# Mutations in a minibinder against an ArsR family transcriptional regulator

Target sequence: MSPSKLDRYLNILETLVDRPRKTDQIAYKTRMKQPMVKHHLVFLVANDVVEKRSSSNKQVFYAITEKGFAVFKTLRAMKYAQKLRDSLSVIDEASEVASVLLKHNPQGKKR

Starting binder: MTLEEWYEEFDAAASELIGVLAKLSEEAMERAESLQEQVRIIYQMVIEDDEDDESQEEQEQMAADFFKLLRGAVKKLYDMAIEILRKR

Computed backbone of the complex, before any changes:
Amino acid sequence: MSPSKLDRYLNILETLVDRPRKTDQIAYKTRMKQPMVKHHLVFLVANDVVEKRSSSNKQVFYAITEKGFAVFKTLRAMKYAQKLRDSLSVIDEASEVASVLLKHNPQGKKR
Amino acid sequence: MTLEEWYEEFDAAASELIGVLAKLSEEAMERAESLQEQVRIIYQMVIEDDEDDESQEEQEQMAADFFKLLRGAVKKLYDMAIEILRKR
């Protein structure tokens, strides 16, 4: 089963949780090709999930931001919660809640 | 409904709740704003035009994953709304 794009973003962010890293280090740890890692890093930097840091010797490191850590936890929770939600009826309740929050229209013939 | 329509409805509901919470609880407002921003960023990951190896199967799996995430986010917003209503 091929990982989704969301799994690739999650894997990149996971490598950055403990310390900043260079592109080749991220590629090695995620087992991704460097061009793909760079492509995803451009998006992450543009959205302030990750920030570039330059050292005095002109090496570029990428560090996860506070916003990025929140995004990482949300992506990870989705993956982790799969087993928990399978044993709970929370998915059905969330669907009902979505209907209530997104649409408040009593015109419908069904509930 | 399309995935885009579901996301847009979530985003609108989140904005409305944030406006209400700004008058009631700065902490709750900040939690809702953070959740809204997290979902926005993840949605942009989903719709990002990726020229490499994105099969229809991969796109469908990504949409399914995002839909599960969206359901969880809606429940969090609902819980925030209920919490505020109970304090009336």

All structures and binding outcomes described here were predicted by computation rather than measured.

## D50Y

Binder Asp50, a loop residue that formed a salt bridge with target Arg8, became tyrosine. The variant came out about level in the prediction, so the starting design remained the baseline. Tyr50 rested against target His39, the binder shifted, and its Ile42 left target Val71. The new packing may have offset the lost contacts.

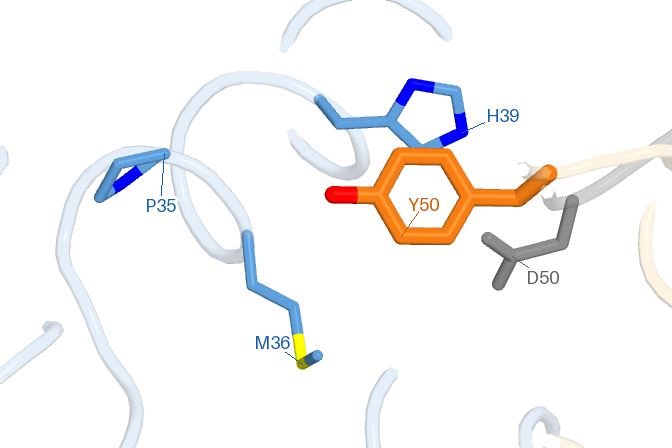
D50Y near target Pro35, Met36 and His39, with the old side chain gray, the new one orange and target residues blue. These views use one predicted model apiece and draw its polar contacts as dashes; the text goes by what most predictions agree on, which may be fewer bonds.

## I42K

Lysine replaced Ile42 in binder helix 2, which lay against target Val71, Thr74 and Leu75. This was predicted to weaken binding greatly and was dropped. The variant could not be placed reliably on the target, probably because burying a charge in this largely nonpolar patch is costly.

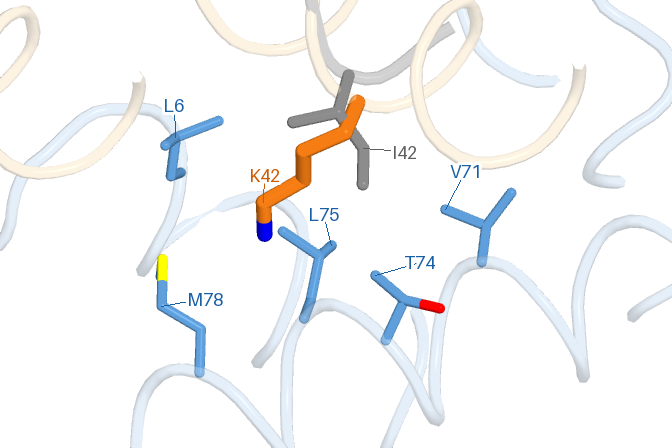
I42K laid onto the earlier pose, with target Leu6, Val71, Thr74, Leu75 and Met78.

## R71L

In binder helix 3, Arg71, which touched target Ile91, became leucine. The variant came out ahead in the prediction and became the baseline. Leu71 had no lasting target contact, but the pose changed. Binder Ile42 traded target Val71 for Met78, binder Gln56 and Gln59 reached target Lys5 and Ser4 respectively, and binder Met62 left target Lys5 and Leu6. The benefit may have come from this repositioning.

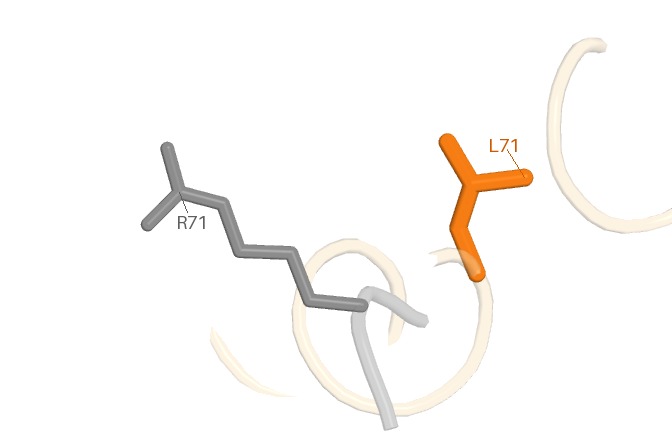
R71L, with the old binder laid onto the new pose and no target residue close enough to draw.

## Q59K

Binder Gln59 in helix 3 touched target Ser4 and Leu6 and hydrogen-bonded to the backbone of Lys5 and Leu6. With lysine there, the design fell far behind in the prediction. Lys59 kept only the Ser4 contact, the pose moved, and binder Met45, Val46 and Gln56 lost hydrogen bonds to target Lys5. Glutamine's amide, which both accepts and donates hydrogen bonds, probably anchored this segment as lysine could not.

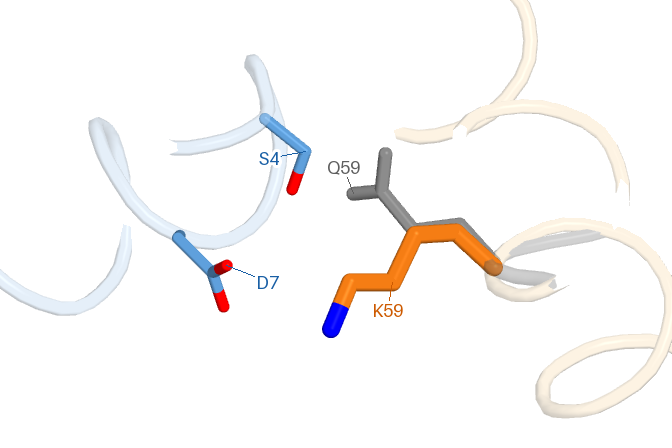
Q59K in the new pose, beside target Ser4 and Asp7.

## E30K

Binder Glu30, in helix 2 and without consistent target contact, was switched to lysine. Predicted binding was essentially unchanged. Lys30 also stayed clear of the target, which likely explains why the charge reversal was tolerated.

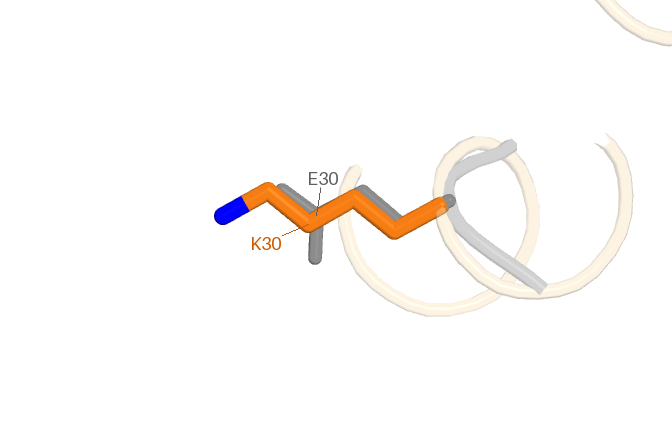
E30K, with no target residue near enough to show.

## D50E

The binder's loop residue Asp50, paired with target Arg8, was lengthened to glutamate. The prediction put the variant level with the baseline. Glu50 kept the salt bridge, suggesting that either acid could reach, although binder Gln59 lost its hydrogen bond to the backbone of target Lys5.

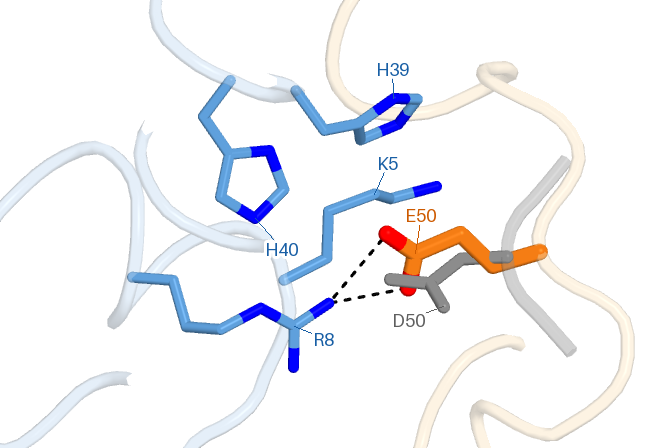
D50E with target Lys5, Arg8, His39 and His40.

## Q38R

Arginine replaced Gln38 of binder helix 2, which lay on target Ala70 and Val71 and hydrogen-bonded to Thr74. Predicted binding held steady. Arg38 made the same contacts, plausibly because it also has a nonpolar stem and a hydrogen-bonding tip.

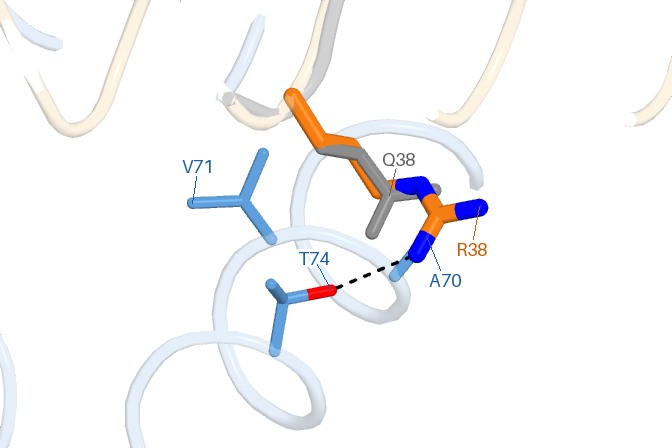
Q38R beside target Ala70, Val71 and Thr74.

## I41V

Binder Ile41 in helix 2, nestled among target Phe43, Asn47, Val49 and Val71, was shortened to valine. The variant came out neither ahead nor behind in the prediction. Val41 lost Val49, and binder Glu48 lost its hydrogen bond to target His39, but the remaining packing apparently sufficed.

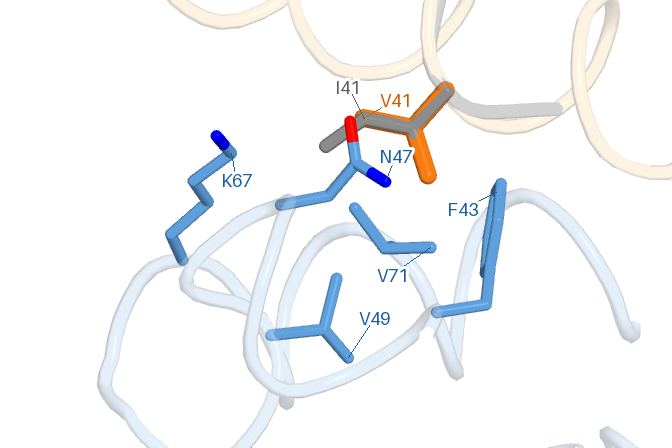
I41V in the new pose, among target Phe43, Asn47, Val49, Lys67 and Val71.

## Q56R

Gln56 in binder helix 3, hydrogen-bonded to target Lys5, became arginine. This made little difference to predicted binding. The bond gave way to neighboring positive charges, whose repulsion may have been softened by water and side-chain flexibility.

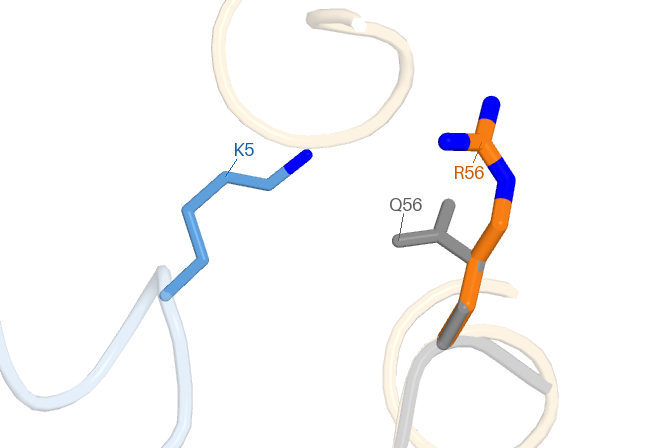
Q56R next to target Lys5.

## I42T

Threonine replaced binder Ile42, which now lay against target Thr74, Leu75 and Met78. The mutation was predicted to weaken binding and was not kept. Thr42 held Leu75 and Met78 but lost Thr74. Though branched like isoleucine, threonine is smaller and more polar, and probably filled the patch less well.

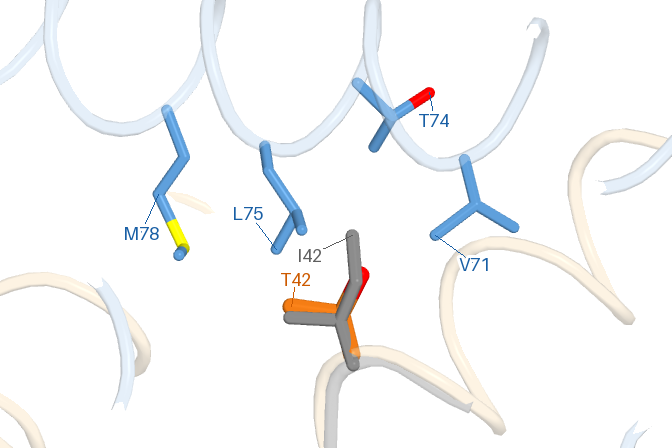
I42T with target Val71, Thr74, Leu75 and Met78.

## D65M

Binder Asp65 in helix 3, which touched target Arg85 and formed a salt bridge with it, became methionine. The variant roughly matched the baseline in the prediction. Met65 lay against target Ala81 and Arg85, while binder Gln59 lost its bond to the backbone of target Lys5. Added nonpolar contact may have balanced the lost polar interactions.

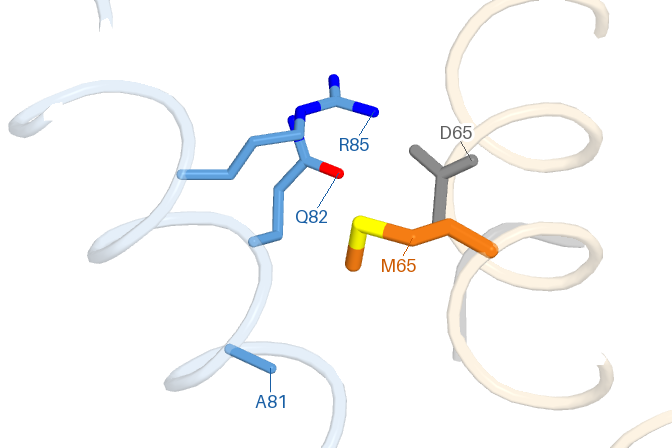
D65M near target Ala81, Gln82 and Arg85.

## M80E

Glutamate replaced Met80, a residue of binder helix 3 with no persistent target contact. This was predicted to strengthen binding, and M80E joined R71L in the baseline. Glu80 made no stable contact either, so the contacts did not explain the gain. An acid might better suit an exposed position or the target's net positive charge.

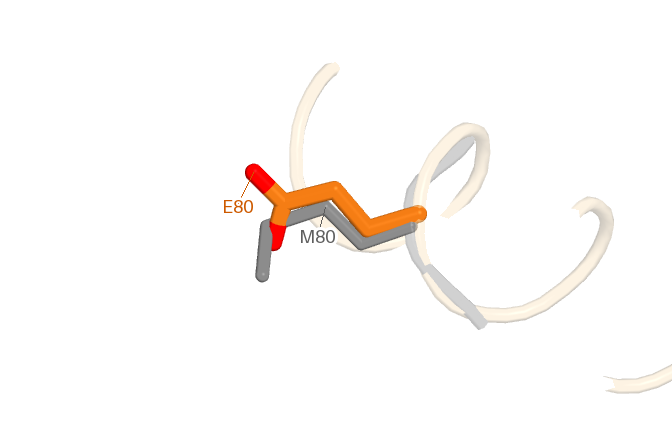
M80E, with no target residue within drawing distance.

## Q38P

Binder Gln38, resting on target Ala70 and Val71 and hydrogen-bonded to Thr74, was changed to proline. The variant came out behind in the prediction. Pro38 kept the packing but lost the hydrogen bond. Elsewhere, binder Glu48 lost its bond to target His39, and binder Gln59 gained one to target Ser4. Since arginine had kept the Thr74 bond and was tolerated, its loss may have mattered, though proline could also have disturbed the helix.

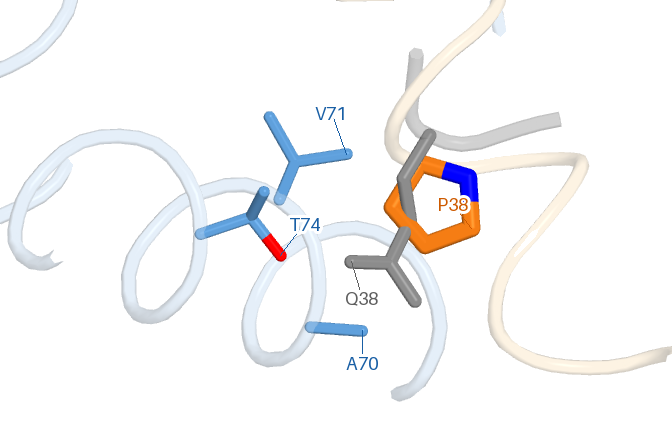
Q38P beside target Ala70, Val71 and Thr74.

## I47T

Ile47 in binder helix 2, which only grazed target Lys5, became threonine. The prediction hardly moved. Thr47 brushed Lys5 just as lightly, suggesting that this side chain contributed little to the interface.

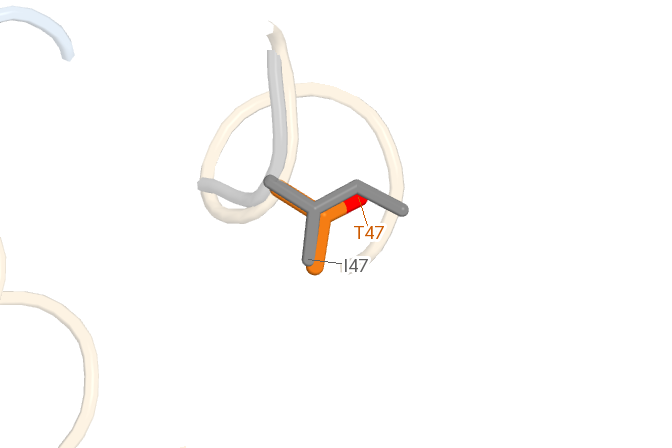
I47T, with no target residue close enough to appear.

## E48L

Leucine replaced the binder's loop residue Glu48, which hydrogen-bonded to target Tyr9 and His39 and met Lys5 through packing and a backbone hydrogen bond. Predicted binding stayed about the same. Leu48 kept only the backbone bond and settled against target Phe43, where nonpolar packing may have made up for the losses.

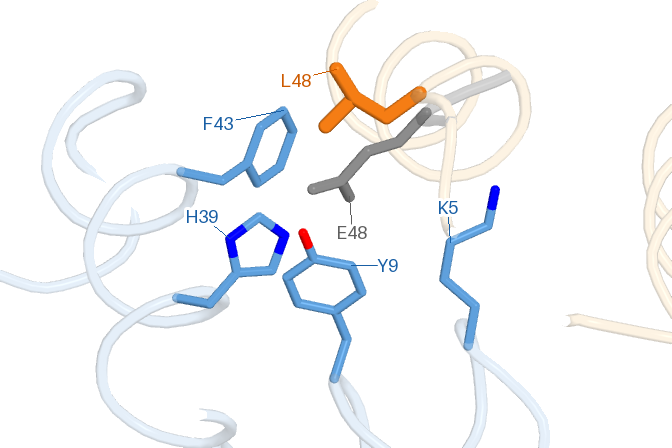
E48L among target Lys5, Tyr9, His39 and Phe43.

## D50E with M80E present

Binder Asp50, now touching target Lys5 as well as pairing with Arg8, was again changed to glutamate. The variant finished level in the prediction. Both contacts survived, suggesting that the loop could accommodate the extra length.

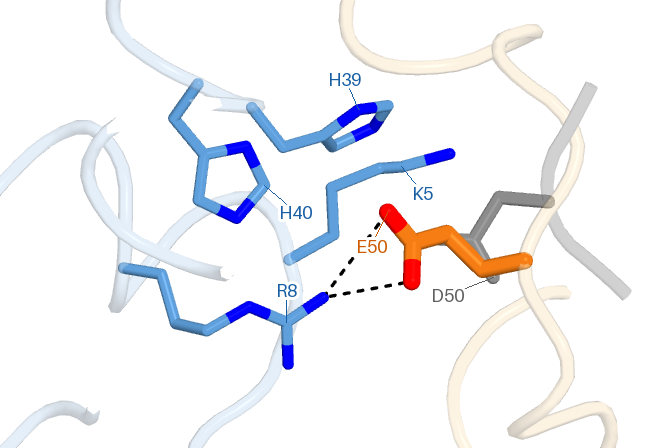
D50E near target Lys5, Arg8, His39 and His40.

## E37D

Glu37 in binder helix 2, which lay along target Lys67 and formed a salt bridge with it, was shortened to aspartate. No clear change in binding was predicted. Asp37 lost the packing, and binder Phe66 left target Ala77, but the salt bridge remained and was perhaps enough.

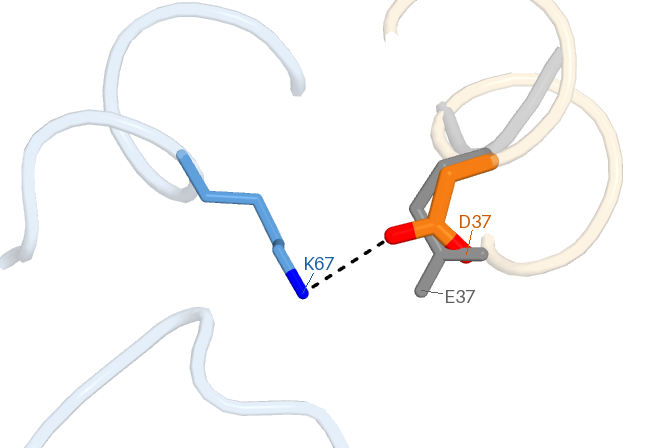
E37D next to target Lys67.

## D65Y

Tyrosine replaced binder Asp65, which still touched target Arg85 and paired with its charge. The variant came out ahead in the prediction, and D65Y was carried forward. Tyr65 gave up the salt bridge and lay against target Ala81 and Arg85. Methionine had reached the same residues on an earlier baseline without a gain, so the advantage may lie in the flat aromatic ring, which can stack against arginine.

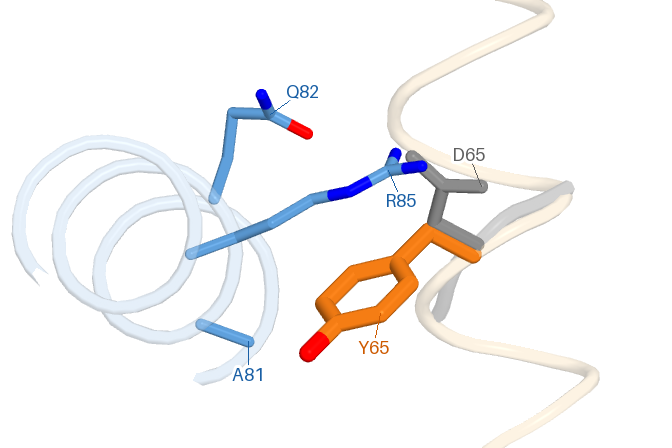
D65Y with target Ala81, Gln82 and Arg85.

## I42F

Binder Ile42, seated against target Thr74, Leu75 and Met78, was enlarged to phenylalanine. This was predicted to weaken binding sharply. Phe42 kept Leu75 and Met78 and reached target Leu6 but lost Thr74. Binder Ile41, Met62 and Phe66 also lost contact with target Lys67, Lys79 and Ala77 respectively. The ring was probably too bulky, loosening the surrounding interface.

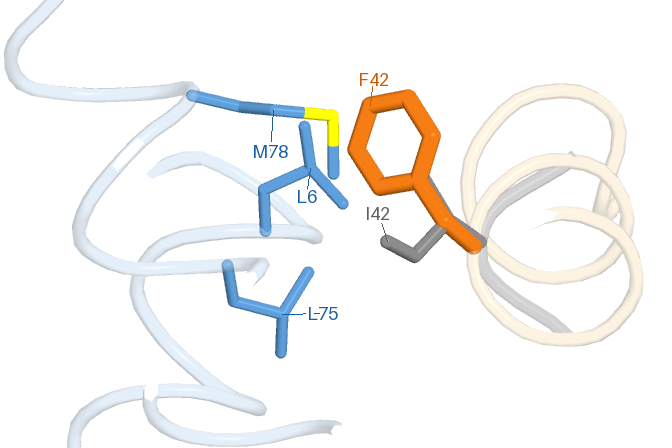
I42F in the new pose, with target Leu6, Leu75 and Met78.

## R71L, M80E and D65Y together

The best design carried these three mutations and came out far ahead of the starting binder in the prediction.

Final binder: MTLEEWYEEFDAAASELIGVLAKLSEEAMERAESLQEQVRIIYQMVIEDDEDDESQEEQEQMAAYFFKLLLGAVKKLYDEAIEILRKR

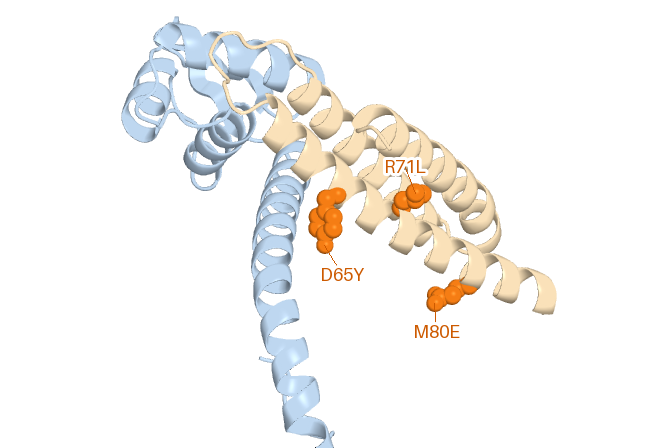
The final complex, with the target pale blue, the binder pale orange and the R71L, M80E and D65Y side chains as orange spheres.

## What this target wants from a binder

The predictions favored a nonpolar core in which binder Ile41, Ile42 and Met45 covered target Leu6, Phe43, Val71, Leu75 and Met78, flanked by binder Met62 and Phe66. Of these binder positions, only 41 and 42 were varied. Position 41 accepted valine, whereas 42 favored isoleucine over charged, smaller polar and aromatic replacements.

Around that core, the predictions favored binder Gln59 against the target backbone at Lys5 and Leu6, glutamine or arginine at binder position 38 to reach target Thr74, and binder Tyr65 against target Ala81 and Arg85. Binder Leu71 and Glu80 were favored without stable target contacts, while positions 30, 37, 47, 48, 50 and 56 tolerated the mutations tried. The binder residues to avoid, by these predictions, were lysine, phenylalanine or threonine at 42, lysine at 59 and proline at 38.